The target is peptidyl-prolyl cis-trans isomerase-like 1.

Target sequence: MAAIPPDTWQPPNVYLETSMGVIVLELYWKHAPKTCKNFAELARRGYYNGTKFHRIIKDFMIQGGDPTGTGRGGASIYGKQFEDELHPDLKFTGAGILAMANAGPDTNGSQFFVTLAPTQWLDGKHTIFGRVCQGIGMVNRVGMVETNSQDRPVDDVKILKAYPSG

Starting minibinder sequence: MRKTFEELQEEATAYLRAHGRTISLAVVRRFVREHRDDFRAEATAEDYLSFASAVTRGLDLDPAERRRILGDLYEALREVREQ

A model of the two together, with the target as the first chain:
Amino acid sequence: MAAIPPDTWQPPNVYLETSMGVIVLELYWKHAPKTCKNFAELARRGYYNGTKFHRIIKDFMIQGGDPTGTGRGGASIYGKQFEDELHPDLKFTGAGILAMANAGPDTNGSQFFVTLAPTQWLDGKHTIFGRVCQGIGMVNRVGMVETNSQDRPVDDVKILKAYPSG
Amino acid sequence: MRKTFEELQEEATAYLRAHGRTISLAVVRRFVREHRDDFRAEATAEDYLSFASAVTRGLDLDPAERRRILGDLYEALREVREQ
């Protein structure tokens, strides 16, 4: 198994260089340290490089982080899945919220989404671990791409390179 | 015989369309609970999002109304799974 980084390693940001432009994410280390470590380390390893936003639901969110591109793949640095880090102070109040996709409680792997609007019905069901701090206009443009009947972009929107700050 | 998600999507779209502008949480819950055995047999939480997205796309709603009904569907589907 690959080494897990020390708790002192807490890069504040992750950069997503996408085929449509750059998105910069701020990570909420204090609220979701295990989730932030997973995301930042996967980015550092190049795990997200070449992946795509495989599900885009207009006026709701953009979702990616699956190396298979199917919506069924991805694993965390801790193993296949890990527990939620839910906080009462963090709610889905607007666009640009970074959260983990899941298949029910405590099933976080590598897949994540960024909201395009308030989605309060997700409160308490998905770990919120950051926000878009630069590139919200790019996120919105990605959210407007043409998709098929399964919410897949007709033309791929790829994460060309993802990496943590510092 | 259990209905497929495609069959349920068609039925849900038709059912909700028949309610016009009166699609409330209660209306959504009624449909989902009437088909709970089909939904409990088929799906993970991600499949419920795909279902809710497909149904609400078929209803030709404005964006805020679509988000509300999508959320109602997702909540009702998760309730059925968790019972």

The structures and binding outcomes below are a model's computed estimates, presumably sensible, and none has been measured.

Binder Arg57, on helix 3, forms a salt bridge with target Asp151. Is Arg57→Ser an upgrade?

Prediction: No, a downgrade. The variant cannot be placed reliably on the target, and the starting design remains the incumbent, the best so far. Serine is short and uncharged, so the likely cost is the salt bridge.

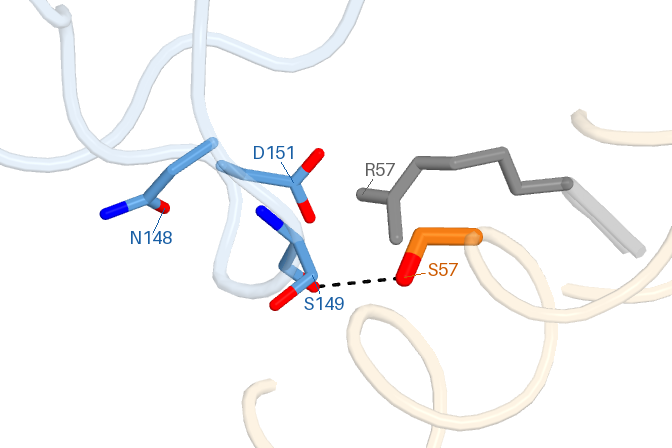
Arg57→Ser, with the old side chain gray, the new one orange, and target Asn148, Ser149 and Asp151 blue. The close-ups each come from a single predicted structure, whose polar contacts are dashed; the text goes by what most predictions agree on, which may be fewer bonds.

On helix 4, binder Arg67 rests against target Asp59 and Ala117. True or false: Arg67→Glu makes a weaker binder?

Prediction: True, it is expected to be far weaker, and is discarded. No dependable binding position emerges. A negative charge placed beside target Asp59 probably repels it.

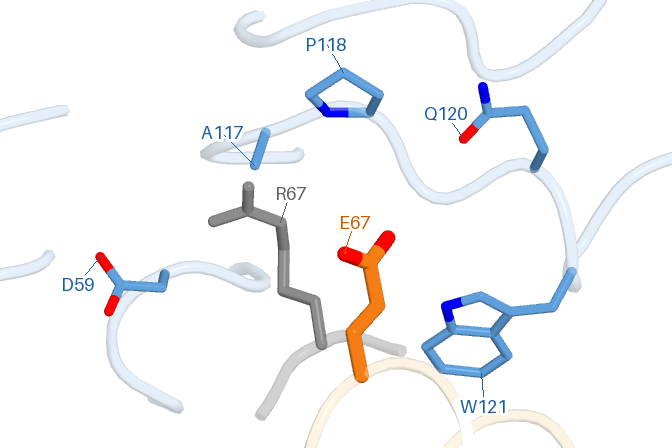
Arg67→Glu near target Asp59, Ala117 and Trp121.

Binder Glu75, on helix 4, only grazes target Lys125. Does the Glu75→Tyr variant still hold onto the target as well as before?

Prediction: Yes, about as well in the model. The tyrosine lies against target Trp121 and Lys125, and binder Arg66 gains a salt bridge to target Asp59. The added contacts bring no clear benefit, so the incumbent stays.

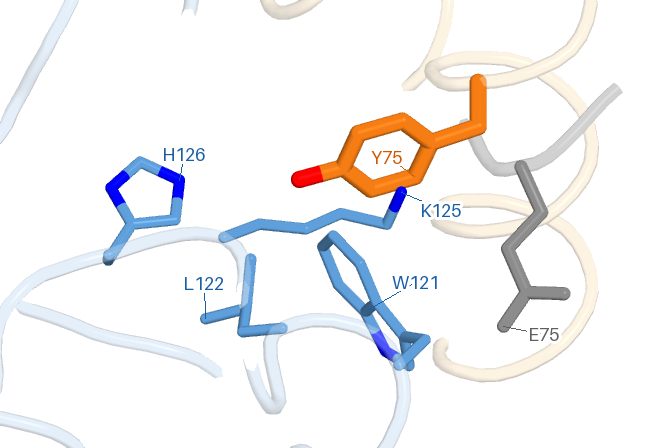
Glu75→Tyr near target Trp121 and Lys125.

Binder Leu49, on helix 3, sits against the aromatic rings of target Phe60 and Trp121. Does Leu49→Ile help or hurt?

Prediction: It helps, and this variant becomes the incumbent. Isoleucine leans on target Arg55 instead, while binder Thr44 gains contact with target Ala103. Branching closer to the backbone may let the helix settle better while keeping this position hydrophobic.

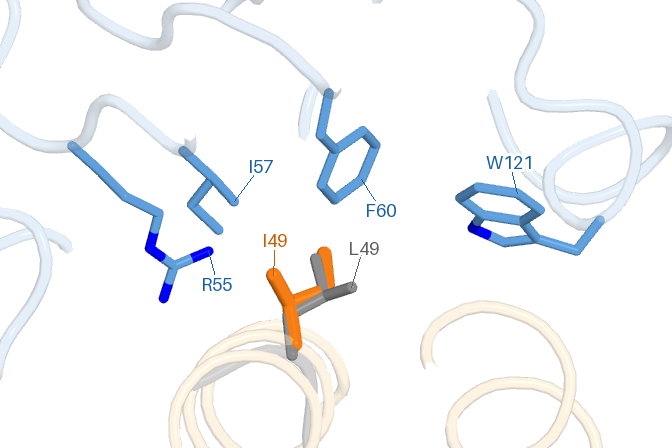
Leu49→Ile among target Arg55, Ile57, Phe60 and Trp121.

Binder Pro63, on helix 4, just brushes target Asp59. What is the verdict on Pro63→Ala?

Prediction: Neutral, and proline stays. Alanine makes the same faint contact, suggesting that the proline ring contributes little here.

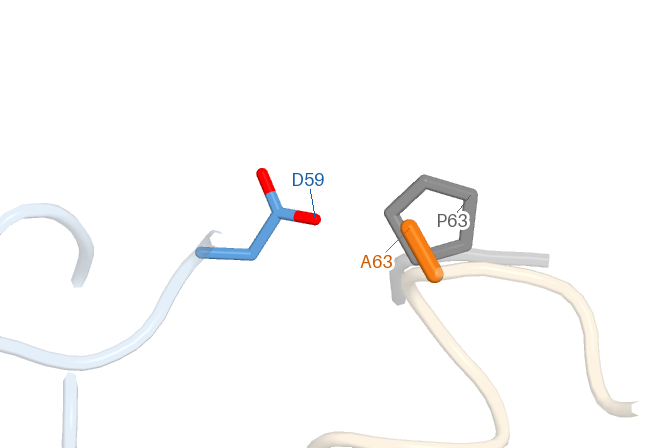
Pro63→Ala beside target Asp59.

Binder Arg78, on helix 4, lies against target Lys125. Is Arg78→Leu an upgrade?

Prediction: No, more of a sidegrade, and it is not kept. Leucine preserves the contact, which may depend more on the hydrocarbon parts of the side chains than on charge.

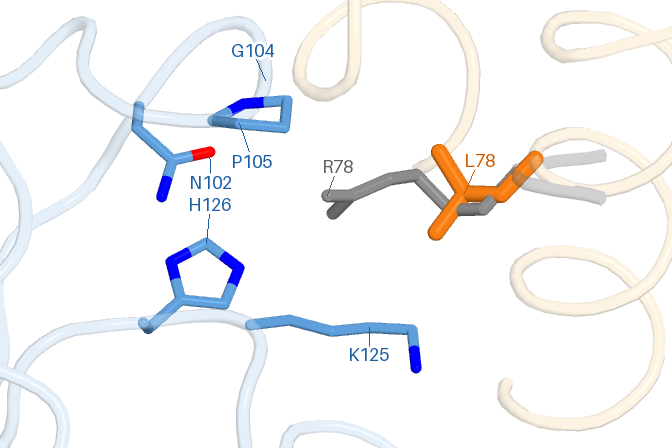
Arg78→Leu near target Pro105, Lys125 and His126.

Binder Glu46, on helix 3, makes a salt bridge and a backbone hydrogen bond with target Arg55, plus a hydrogen bond to target Gln63. True or false: Glu46→Asp weakens binding?

Prediction: False; computed binding barely shifts, and the incumbent stands. The shorter acid keeps both links to target Arg55, which may be enough, although the bond to target Gln63 goes and binder Leo70's neighbourhood loosens, with Leu70 leaving target Trp121.

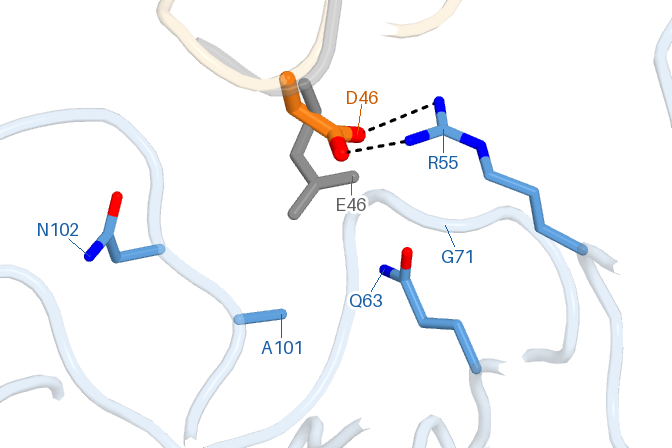
Glu46→Asp near target Arg55 and Gln63.

Binder Ala45, on helix 3, touches target Ala103. Does the Ala45→Phe variant hold on as well as the incumbent?

Prediction: Yes, its modelled hold is about the same, so alanine stays. The ring meets target Gly104 and Pro105 instead. This loop seems to accommodate bulk without rewarding it.

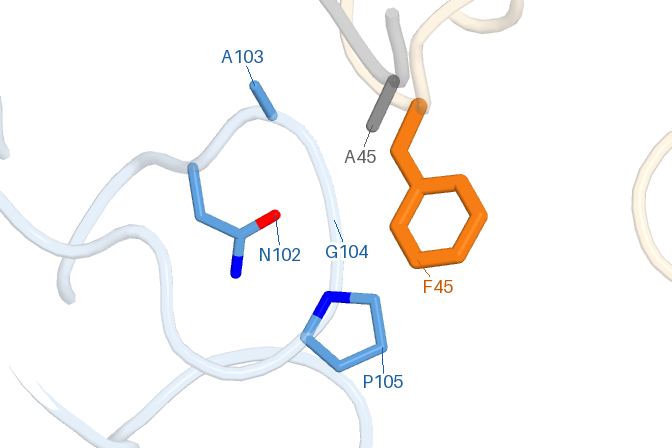
Ala45→Phe beside target Ala103, Gly104 and Pro105.

Binder Glu46 still engages target Arg55 and Gln63, while binder Arg67 now rests on target Ala117 and Trp121. Does combining Glu46→Asp with Arg67→Val help or hurt?

Prediction: It helps, and both substitutions enter the incumbent. The valine nestles against target Asp59, Phe60 and Trp121, the new aspartate only skims target Asn102 and Ala103, and binder Arg66 gains a salt bridge to target Asp151. Since Glu46→Asp alone is neutral, the gain probably comes from valine suiting the aromatic patch, by itself or together with the shorter acid.

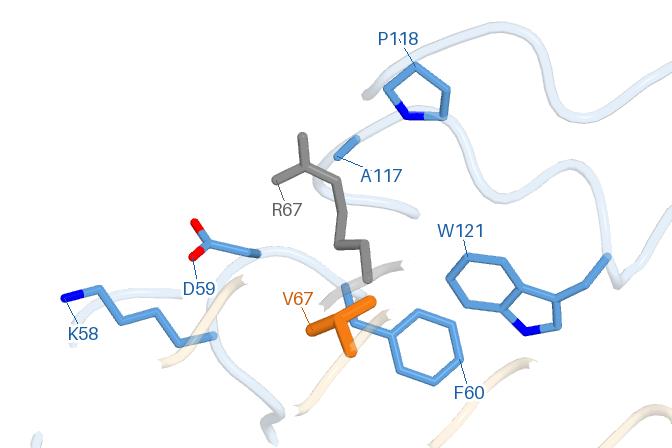
Arg67→Val near target Asp59, Phe60 and Trp121.

Binder Tyr74, on helix 4, contacts target Trp121, Leu122 and Lys125 and hydrogen-bonds to target His126. What is the verdict on Tyr74→Phe?

Prediction: Detrimental, so tyrosine stays. The ring retains only target Trp121 and Leu122. Binder Glu82 gains a salt bridge to target Lys125, but binder Arg57, Arg66 and Val67 lose contacts with target Ser149, Asp151 and Phe60, respectively. The hydroxyl's hydrogen bond may help position the wider interface.

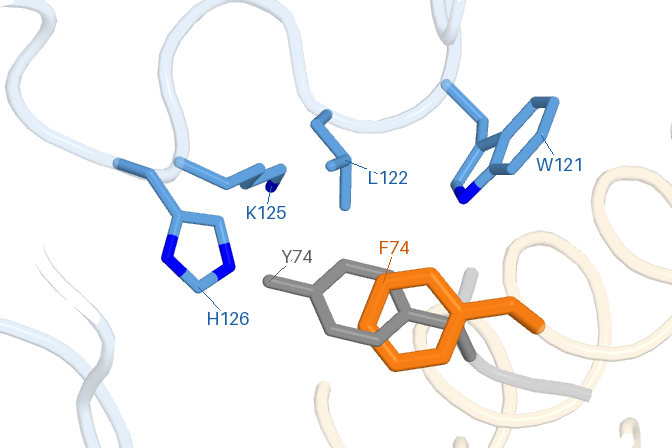
Tyr74→Phe among target Trp121, Leu122, Lys125 and His126.

Binder Arg57 pairs with target Asp151, and also touches target Ser149 and hydrogen-bonds to its backbone. Is Arg57→Lys an upgrade?

Prediction: No, a sidegrade, and arginine remains. Lysine loses the hydrogen bond but keeps the packing and the salt bridge. Given how serine fares, a long, positively charged side chain appears to be what matters.

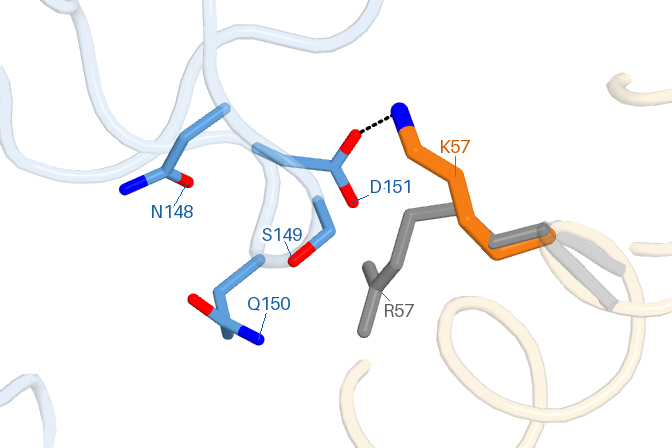
Arg57→Lys near target Ser149 and Asp151.

In the current incumbent, binder Pro63 still makes only glancing contact with target Asp59. True or false: Pro63→Ala weakens binding in this setting?

Prediction: False; predicted binding hardly moves, and the substitution is again left out. Alanine touches the same residue just as lightly, consistent with a peripheral position.

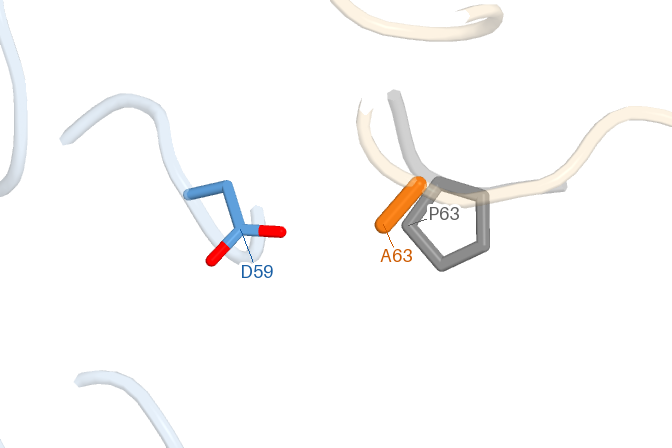
Pro63→Ala next to target Asp59.

Binder Ala45 now grazes target Ala103, and binder Leu70, on helix 4, presses against target Phe60. Does a variant with Ala45→Val and Leu70→Glu hold on as well as before?

Prediction: No, it is expected to hold far less well, and is dropped. The model finds no trustworthy arrangement for the complex. Forcing a charge against an aromatic ring is the likelier culprit, since binder position 45 tolerates phenylalanine, but neither substitution is tested alone.

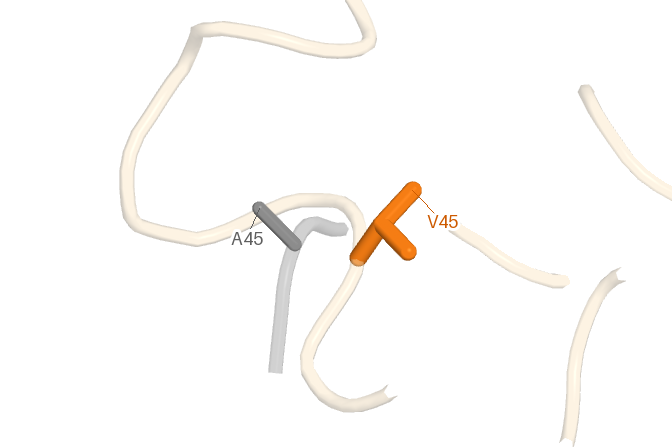
Ala45→Val, with the variant laid onto the earlier design's pose and no target residue close enough to draw.

Binder Glu42, on helix 2, has no lasting target contact, while binder Arg78 touches target Lys125 and hydrogen-bonds to its backbone. Do Glu42→Asp and Arg78→Ile together help or hurt?

Prediction: Neither, so the incumbent stands. Binder Asp42 remains unengaged, and the isoleucine scarcely reaches target Lys125. Binder Asp46 gains a backbone hydrogen bond to target Arg55, while binder Arg66 loses its salt bridge to target Asp151 and binder Tyr74 its bond to target His126. These changes may offset one another, so that last bond alone may not explain the preference for tyrosine.

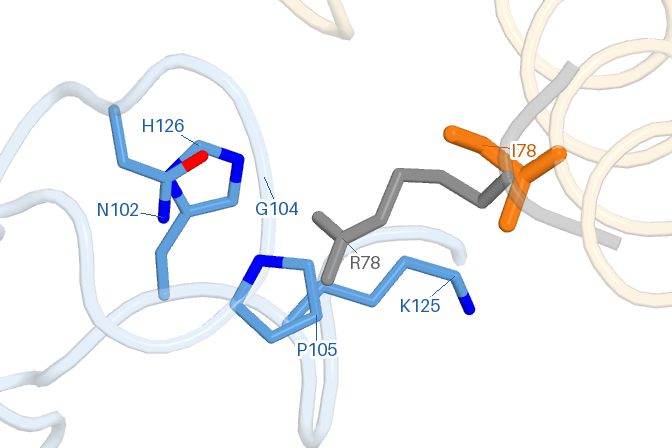
Arg78→Ile near target Pro105, Lys125 and His126.

Binder Ile49 now fits against target Arg55 and Phe60. What is the verdict on Ile49→Asp?

Prediction: Strongly detrimental, and isoleucine stays. The aspartate forms a salt bridge with target Arg55, but the binder shifts, bringing its Asp46 against target Gly71 and Arg72 and its Ser53 against target Gln150. Binder Ser50 loses its hydrogen bond to target Arg55, and binder Val67 and Leu70 leave target Phe60. A new charge pair apparently cannot replace that hydrophobic packing.

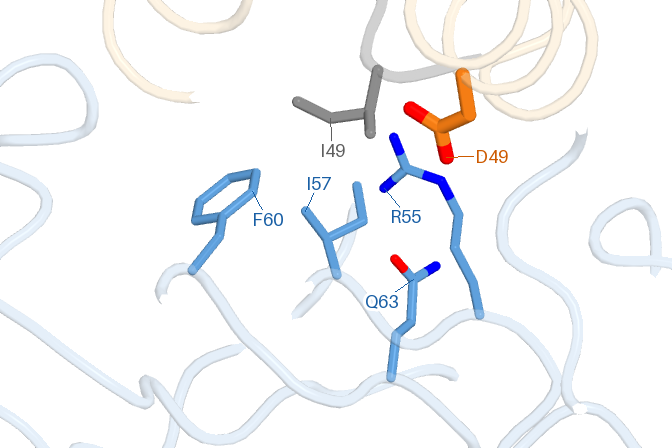
Ile49→Asp among target Arg55, Ile57, Phe60 and Gln63.

Binder Glu75 now lies against target Trp121. Is Glu75→Arg an upgrade?

Prediction: Yes, an upgrade, and the new incumbent. The arginine itself only brushes target Trp121. Binder Asp46 gains a backbone hydrogen bond to target Arg55 and a hydrogen bond to target Gln63, and binder Asp47 forms a salt bridge with target Arg72. Binder Arg66 and Val67 lose their links to target Asp151 and Phe60, respectively. The arginine's own contact does not explain the gain, which may be indirect.

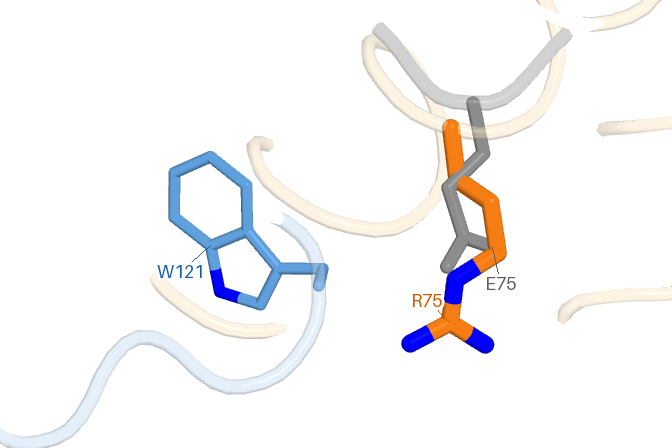
Glu75→Arg beside target Trp121.

This variant is the best overall. It carries Glu46→Asp, Leu49→Ile, Arg67→Val and Glu75→Arg, has a confidently modelled interface, and is predicted to be far better than the start.

Final sequence: MRKTFEELQEEATAYLRAHGRTISLAVVRRFVREHRDDFRAEATADDYISFASAVTRGLDLDPAERVRILGDLYRALREVREQ

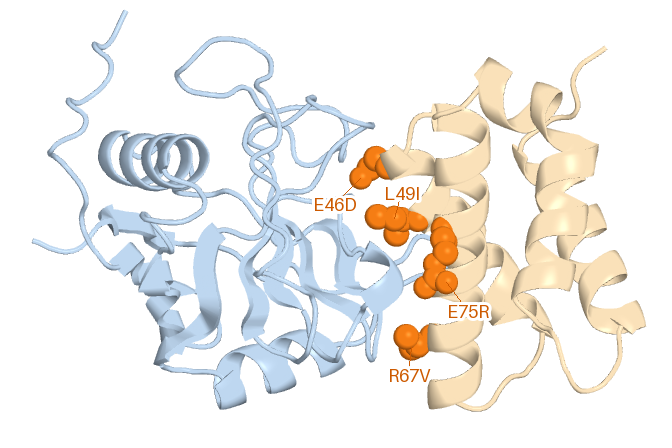
The whole final complex, with the target pale blue, the binder pale orange and the side chains that differ from the start as orange spheres.

The predictions favor a binder that meets this target with helices 3 and 4. On helix 3, they favor an acid at position 46 and serine at 50 facing target Arg55, isoleucine at 49 packed against that same residue, and arginine or lysine at 57 for target Asp151. Binder Asp47 and Ser53 add polar links to target Arg72 and Asp151, though these two, like binder Ser50, are never varied.

On helix 4, they favor valine at 67 (tested only alongside binder Asp46), leucine at 70 over target Phe60 and Trp121, tyrosine at 74 for target Trp121, Leu122 and His126, and arginine at 75. Binder positions 45, 63 and 78 appear tolerant.

The changes to avoid are removing the positive charge at binder position 57, removing the hydroxyl at 74, and placing an acid at 49, at 67 or probably at 70, close to the target's aromatic patch.